Researcher: The target is a bacterial acyl-(acyl-carrier-protein)--UDP-N-acetylglucosamine O-acyltransferase: MAYAHIAHDCVVGSNVIMANCATLAGHVEVDNYVIFGGLCAVHQFCRIGKYAFISGLTGIPKDVPPYIIAAGPRAKPYGLNVVGLERHNFSKEEILILKKAYRLLFRSSLPLNTSLKIIQEELEGKHIEELVDFITNSKRGICR

The starting minibinder is: DEYFKIKLGNNTILIADGESVKKKFGGDKPVVSFEFKDGKLRVLREISFDSFSDDLRIKKIRLRR

Predicted complex (target, then binder):
């Protein structure tokens, strides 16, 4: 049985999949290539970054950065979405660079601004620029 | 030309750039609507989909002339 709900004023990108009972509250923005597992719920005004994978039964109270797996009833990052990135022809070098950024952001115990500074100083590439831009422009803050 | 293809079970809708579509998916209510404009698919009114089989899939596509 499949059922999905998209509330008013949501914006949905290309190649988005919503599994059974995935629910978006109002004013949610979903970037390209996002996949929602079943029974996910997204709080109003959240933005879901490109290539994110939202595991089943996930509750999203804040923005989800691009390229990551988010899970849990109060969503936390659970790694880089390597499978999705490989499926969309990201190179091994691009994925490695994103893994380094992921570790700095989510495994280092550093303050967010410190992690962003290190990423901007030491890592480069279009995907890094998009990741940093997403996080710095987040109005609700990100899931950490 | 570009379209958003929205698929839920056996129901498929194509929405062309610059178009709005109002559609009922099963039953009588509610009527829901989408707008494809400026490369984005915007939900003008909230929507609910009922299906017994498949995920909701939304994909921008390009039809060949």
């Amino acid at each position: 049985m499949a059922y999905a709900h998209i509330a008013h004023d949501c914006v949905v990108g290309s190649n988005v999949i919503m599994a059974n009972c995935a629910t978006l509250a109002g004013h949610v923005e979903v970037d390209n290539y996002v996949i929602f597992g079943g029974l996910c719920a997204v709080h109003q005004f959240c933005r879901i970054g490109k290539y994110a994978f939202i595991s089943g039964l996930t509750g999203i109270p804040k923005d989800v950065p691009p390229y990551i797996i988010a899970a849990g009833p109060r969503a936390k990052p659970y790694g880089l979405n390597v499978v999705g990135l490989e499926r969309h022809n990201f190179s091994k070098e691009e994925i490695l660079i994103l893994k380094k950024a992921y570790r700095l952001l989510f495994r280092s115990s550093l303050p967010l601004n410190t992690s962003l500074k290190i990423i901007q100083e030491e890592l480069e590439g279009k995907h890094i620029e998009e990741l940093v831009d997403f996080i710095t422009n987040s109005k609700r803050g990100i899931c950490r | 030309d570009e379209y958003f293809k929205i698929k839920l079970g056996n129901n498929t809708i194509l929405i062309a750039d610059g178009e709005s579509v109002k559609k009922k998916f099963g039953g009588d209510k509610p009527v829901v609507s989408f707008e494809f404009k400026d490369g984005k698919l915007r939900v003008l009114r909230e929507i609910s989909f009922d299906s017994f089989s498949d995920d909701l899939r939304i994909k921008k596509i390009r039809l060949r002339r």

Where is the site?

Modeller: Mainly in the strands and loops of the target's first twenty residues. All structures and binding effects here are computed, not measured.

Researcher: The starting binder has no reliable pose, so no contacts to describe. If I introduce p.Val43Phe/p.Glu46Asp/p.Ser48Phe/p.Lys59Glu, does binding go down?

Modeller: No, predicted binding rises sharply, and this becomes the parent sequence. Phe43 lies against target Ile6, Cys10 and Val12, with backbone hydrogen bonds to Asp9 and Cys10. Asp46, in a loop, hydrogen-bonds to target His5 and the His8 backbone. Phe48 rests on His5, while Glu59 only grazes the target. Nonpolar packing beside a polar anchor plausibly settles the pose, though no substitution earns individual credit.

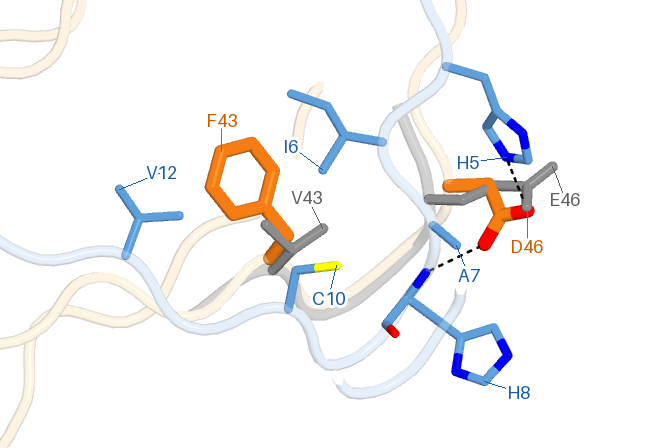
Binder p.Val43Phe/p.Glu46Asp near target His5, Ile6, His8 and Val12, with old side chains gray, new ones orange and target residues blue. Each close-up shows one of several predicted models, with close polar atoms joined by dashes; the discussion ignores those that don't recur across predictions.

Researcher: Binder Leu41 pairs its backbone with target Val12, Arg42 touches Val11, Ile58 touches Val12 and pairs with Asn15 and Val16, and Lys60 bonds to Ser14. Briefly: p.Leu41Ile/p.Arg42Phe/p.Ile58Lys/p.Lys60Arg and binding?

Modeller: Greatly impairs it in the prediction, leaving no dependable pose. A charge at 58, beside the target's nonpolar Val12, is one suspect.

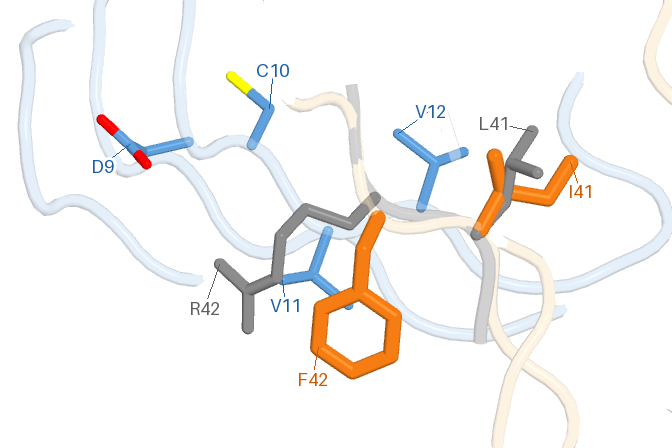
Binder p.Leu41Ile/p.Arg42Phe beside target Asp9 to Val12.

Researcher: Binder Ile47 pairs with target Ile6, Asp50 touches Tyr3, Phe52 contacts Ala2 and Asn20, and Lys60 holds Ser14. Does p.Ile47Tyr/p.Asp50Lys/p.Phe52Gln/p.Lys60Asn bind more tightly or more loosely than the parent sequence?

Modeller: More loosely, as modelled. Tyr47 keeps the pairing and Lys50 reaches target Met1 as well as Tyr3, but Gln52 merely brushes Met1 and Asn60 loses the hydrogen bond. Other contacts shift both ways. Losing the aromatic packing at 52 may contribute.

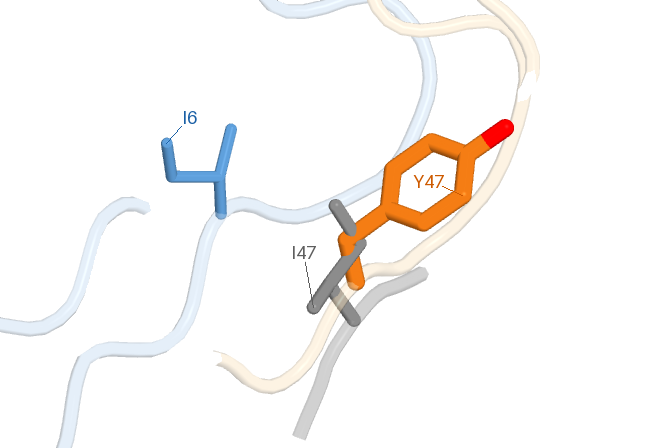
Binder p.Ile47Tyr beside target Ile6.

Researcher: Along binder Ile47's strand, Phe48 covers target His5, Phe49 contacts Ala4 and Ile6, and Ser51 meets Asn20 and bonds to the Cys21 backbone. If I introduce p.Ile47Phe/p.Phe48Leu/p.Phe49Tyr/p.Ser51Ile, does binding go down?

Modeller: Yes, predicted binding drops steeply, and the pose becomes uncertain. Isoleucine cannot make serine's side-chain hydrogen bond, and Tyr49 may bring a hydroxyl into nonpolar surroundings.

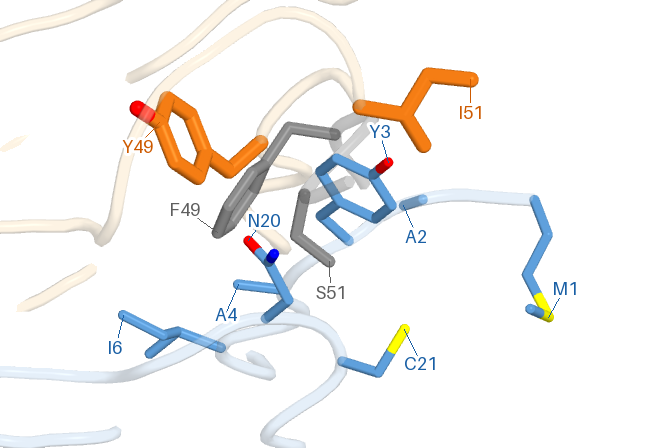
Binder p.Phe49Tyr/p.Ser51Ile near target Ala4, Ile6, Asn20 and Cys21.

Researcher: Binder Asp46 sits against target His5 and Ala7, bonding to His5 and the His8 backbone. Briefly: p.Asp46Ile and binding?

Modeller: Severely impairs it, computationally; no credible pose remains. Isoleucine has no carboxylate to accept those hydrogen bonds, which is the likely cause.

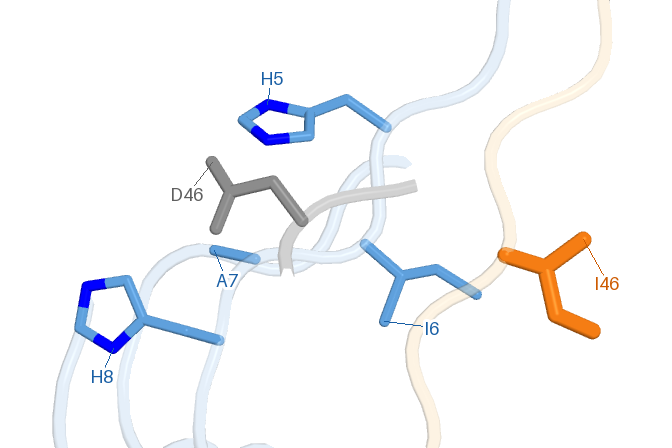
Binder p.Asp46Ile, overlaid on the parent's pose, beside target His5 to His8.

Researcher: Binder Lys40 touches target Val11, Phe43 covers Ile6, Cys10 and Val12, Ile47 pairs with Ile6, and Asp50 meets Tyr3. Is p.Lys40Trp/p.Phe43Tyr/p.Ile47Trp/p.Asp50Met tighter or looser?

Modeller: Far looser in the prediction, with no settled pose. Two tryptophans and a hydroxyl at 43 might crowd the interface, but their effects cannot be separated.

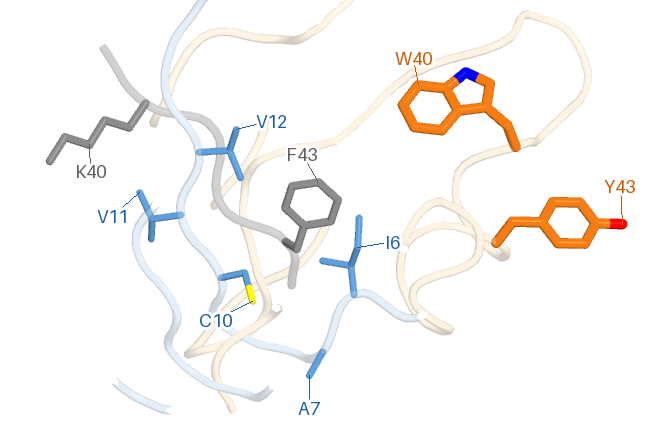
Binder p.Lys40Trp/p.Phe43Tyr, overlaid on the parent's pose, near target Ile6 and Cys10 to Val12.

Researcher: Back to binder Asp46 and its bonds to target His5 and His8. If I introduce p.Asp46Glu, does binding go down?

Modeller: Yes, predicted binding falls heavily and the pose is lost. Glutamate keeps the charge but is one methylene longer. Together with the isoleucine result, this suggests that the loop needs a carboxylate at aspartate's exact reach.

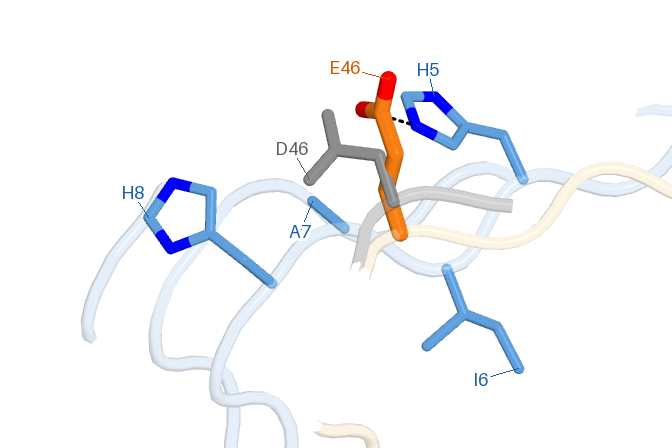
Binder p.Asp46Glu beside target His5 to His8.

Researcher: Binder Phe43 and Phe49 share target Ile6, while Asp46 and Phe48 share His5. Briefly: p.Phe43Trp/p.Asp46His/p.Phe48Leu/p.Phe49Trp and binding?

Modeller: Strongly impairs it in the model, with no trustworthy pose. Losing Asp46 could suffice, so this says little about the other positions.

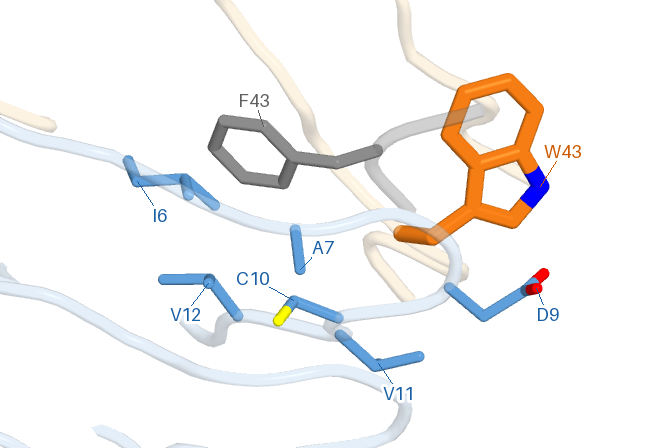
Binder p.Phe43Trp, overlaid on the parent's pose, near target Ile6, Cys10 and Val12.

Researcher: Binder Phe48 touches target His5, Phe49 touches Ala4 and Ile6, Ile58 touches Val12, and Lys60 touches Ser14. Does p.Phe48His/p.Phe49Tyr/p.Ile58Val/p.Lys60Glu bind more tightly or more loosely?

Modeller: Much more loosely, by prediction, and without a reliable pose. More polar rings and a shorter side chain at 58 may weaken the nonpolar packing.

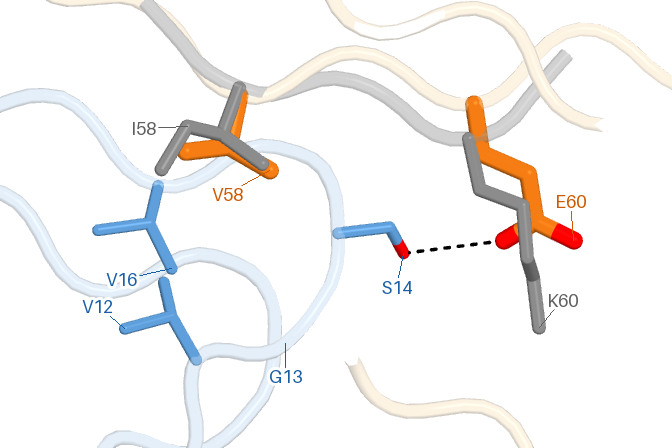
Binder p.Ile58Val/p.Lys60Glu near target Val12, Gly13, Ser14 and Val16.

Researcher: Binder Lys40 meets target Val11, Asp50 meets Tyr3, Leu56 packs and pairs with Met18, and Glu59 skims Ser14 and Asn15. If I introduce p.Lys40Asn/p.Asp50Ala/p.Leu56Val/p.Glu59Lys, does binding go down?

Modeller: Yes, the prediction is far worse, with no convincing pose. Three side chains shorten and may no longer reach their partners; the charge reversal at 59 could also matter.

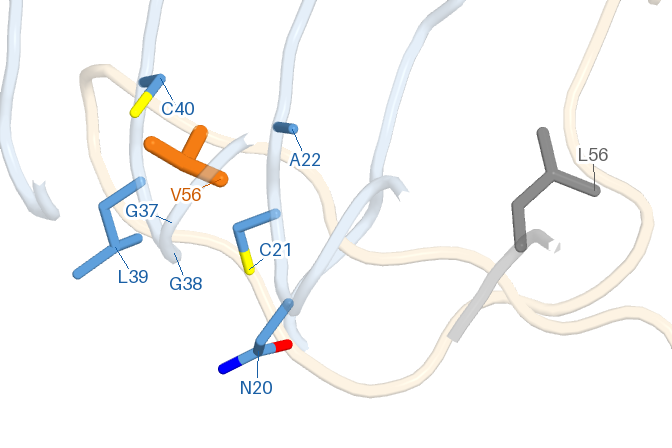
Binder p.Leu56Val, overlaid on the parent's pose, with target Asn20 to Ala22 and Gly37 to Cys40.

Researcher: Binder Asp50 lies against target Tyr3. Briefly: p.Asp50Glu and binding?

Modeller: Improves it in the prediction, giving a new parent sequence. Glu50 still touches Tyr3, while binder Asp55 gains target Ile17 and Lys60 stops packing against Ser14. The longer side chain may sit better along the ring, but the contacts do not clearly explain the gain.

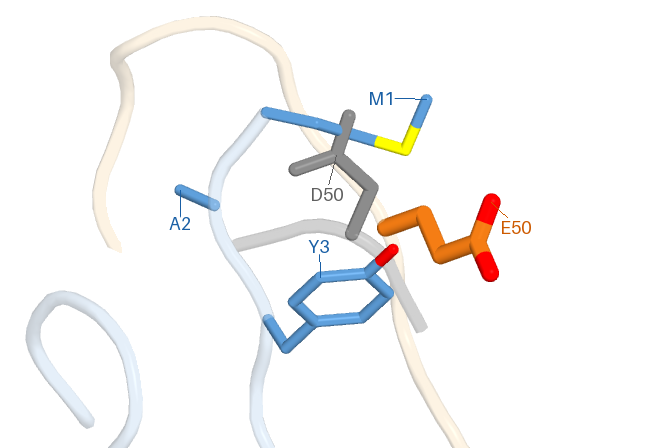
Binder p.Asp50Glu beside target Met1, Ala2 and Tyr3.

Researcher: Binder Arg42 now touches target Val11, Glu50 touches Tyr3, Leu56 touches Ala4 and Met18, and Arg57 touches Ile17. Is p.Arg42Asp/p.Glu50Met/p.Leu56Val/p.Arg57His tighter or looser?

Modeller: Predicted to be far looser, with no dependable pose. Arginine's long stem can cover nonpolar residues, which aspartate and histidine may do less well. Valine at 56 also appears in a second weakened design, though never alone.

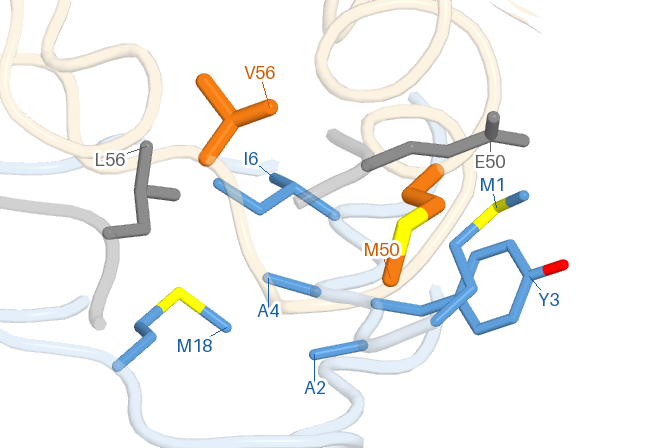
Binder p.Glu50Met/p.Leu56Val, overlaid on the parent's pose, near target Tyr3, Ala4 and Met18.

Researcher: Binder Phe43 covers target Ile6, Cys10 and Val12, Asp46 bonds to His5 and His8, and Glu59 and Lys60 lie by Ser14. If I introduce p.Phe43His/p.Asp46Leu/p.Glu59Asp/p.Lys60Asn, does binding go down?

Modeller: Yes, modelled binding drops sharply and the pose is unresolved. A polar ring on a nonpolar patch and leucine in place of the hydrogen-bonding aspartate both look mismatched.

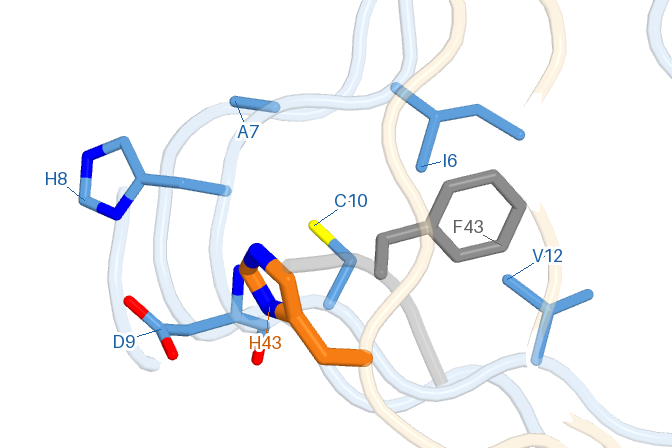
Binder p.Phe43His, overlaid on the parent's pose, near target Ile6, Cys10 and Val12.

Researcher: Binder Arg45, in the loop, only brushes target Ile6, Ala7 and His8. Briefly: p.Arg45Ser and binding?

Modeller: Greatly impairs it in the prediction. Ser45 brushes the same residues, so contacts do not explain this. Arginine might support the loop carrying Asp46, or contribute through its charge.

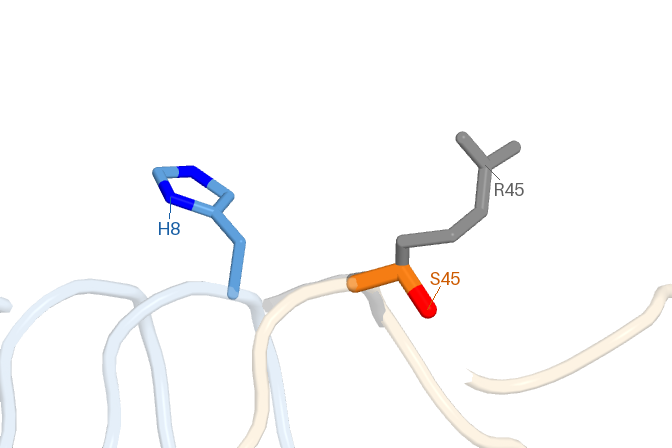
Binder p.Arg45Ser beside target His8.

Researcher: Binder Ile47 pairs with target Ile6, Asp55 touches Ile17 and Ala19, Lys60 bonds through its backbone to Ser14, and Arg62 has no lasting contact. Does p.Ile47Ala/p.Asp55Glu/p.Lys60Ile/p.Arg62Lys bind more tightly or more loosely?

Modeller: Far more tightly, as predicted, and it becomes the parent sequence. Ala47 keeps the pairing, Glu55 keeps only Ile17, Ile60 adds packing on Ser14, and Lys62 stays free. Binder Ser53 gains a backbone bond with target Ala2, while binder Phe4 leaves Gly13 and Ser14 and Phe43 stops packing on Cys10. The strands may seat better, but no single substitution can be credited.

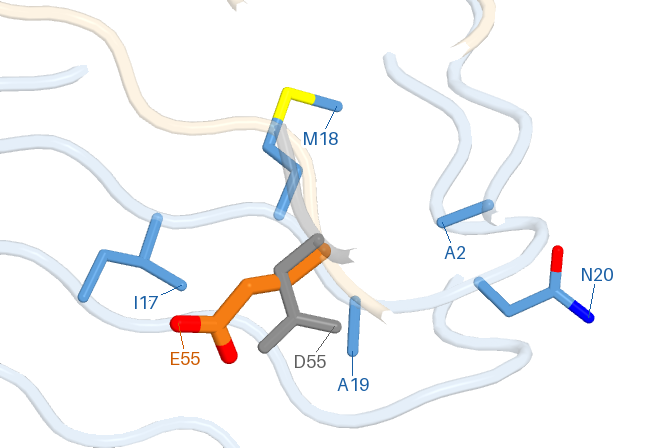
Binder p.Asp55Glu near target Ala2 and Ile17 to Asn20.

Researcher: Binder Gly39 grazes target Gly13 and Ser14, Glu50 touches Tyr3, Ser53 pairs with Ala2, and Ile58 pairs with Asn15 and Val16. If I introduce p.Gly39His/p.Glu50Val/p.Ser53Trp/p.Ile58Trp, does binding go down?

Modeller: Yes, predicted binding drops a long way. His39 and Val50 keep the old contacts. Trp58 gains packing on target Ile6, Val12 and Val16 but loses the Val16 backbone bond, and Trp53 loses the bond to Ala2. The bulky rings may pry the paired strands apart.

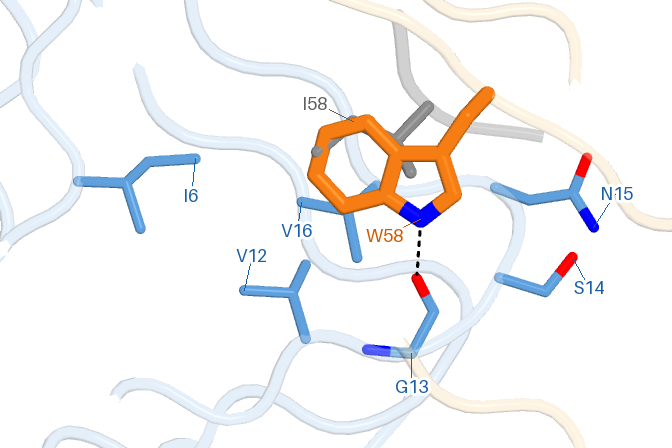
Binder p.Ile58Trp near target Ile6, Val12, Asn15 and Val16.

Researcher: Which design is best overall?

Modeller: The one combining p.Val43Phe/p.Glu46Asp/p.Ile47Ala/p.Ser48Phe/p.Asp50Glu/p.Asp55Glu/p.Lys59Glu/p.Lys60Ile/p.Arg62Lys, with a confidently modelled interface and far better predicted binding than the start: DEYFKIKLGNNTILIADGESVKKKFGGDKPVVSFEFKDGKLRFLRDAFFESFSDELRIEIIKLRR

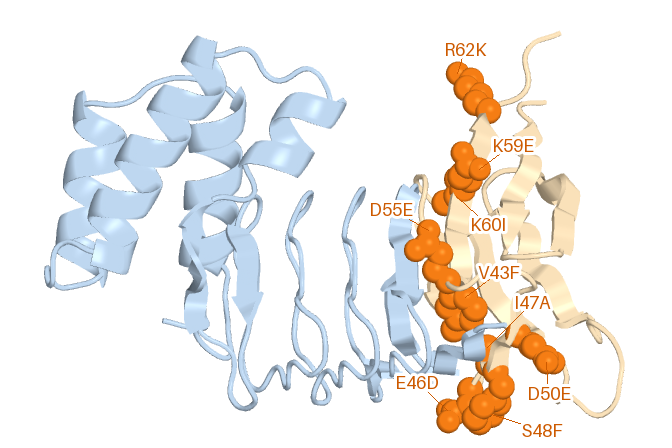
The final complex, with the target pale blue, the binder pale orange and side chains that differ from the start as orange spheres.

Researcher: What does this target want from a binder?

Modeller: The predictions favor three binder strands pairing backbone to backbone with it: positions 41 and 43 with target Val12, Cys10 and Asp9; 47, 49 and 51 with Ile6, Ala4 and Ala2; and 56 and 58 with Met18, Val16 and Asn15.

The clearest side-chain preferences, each shown by single substitutions, are aspartate at 46 for target His5 and His8, arginine over serine at 45, and glutamate over aspartate at 50, beside target Tyr3.

Less certainly, the predictions favor phenylalanines at 43 and 49 over target Ile6 and at 48 over His5, with leucine at 56 against Ala4 and Met18. Long side chains at 40, 42, 55 and 57 cover target Val11 and Ile17, and binder Lys40 forms a salt bridge with target Asp31.

They argue against replacing Asp46, even with glutamate. From combined substitutions only, they also caution against polar groups at the phenylalanine positions, valine at 56, and large rings at 47, 53 or 58.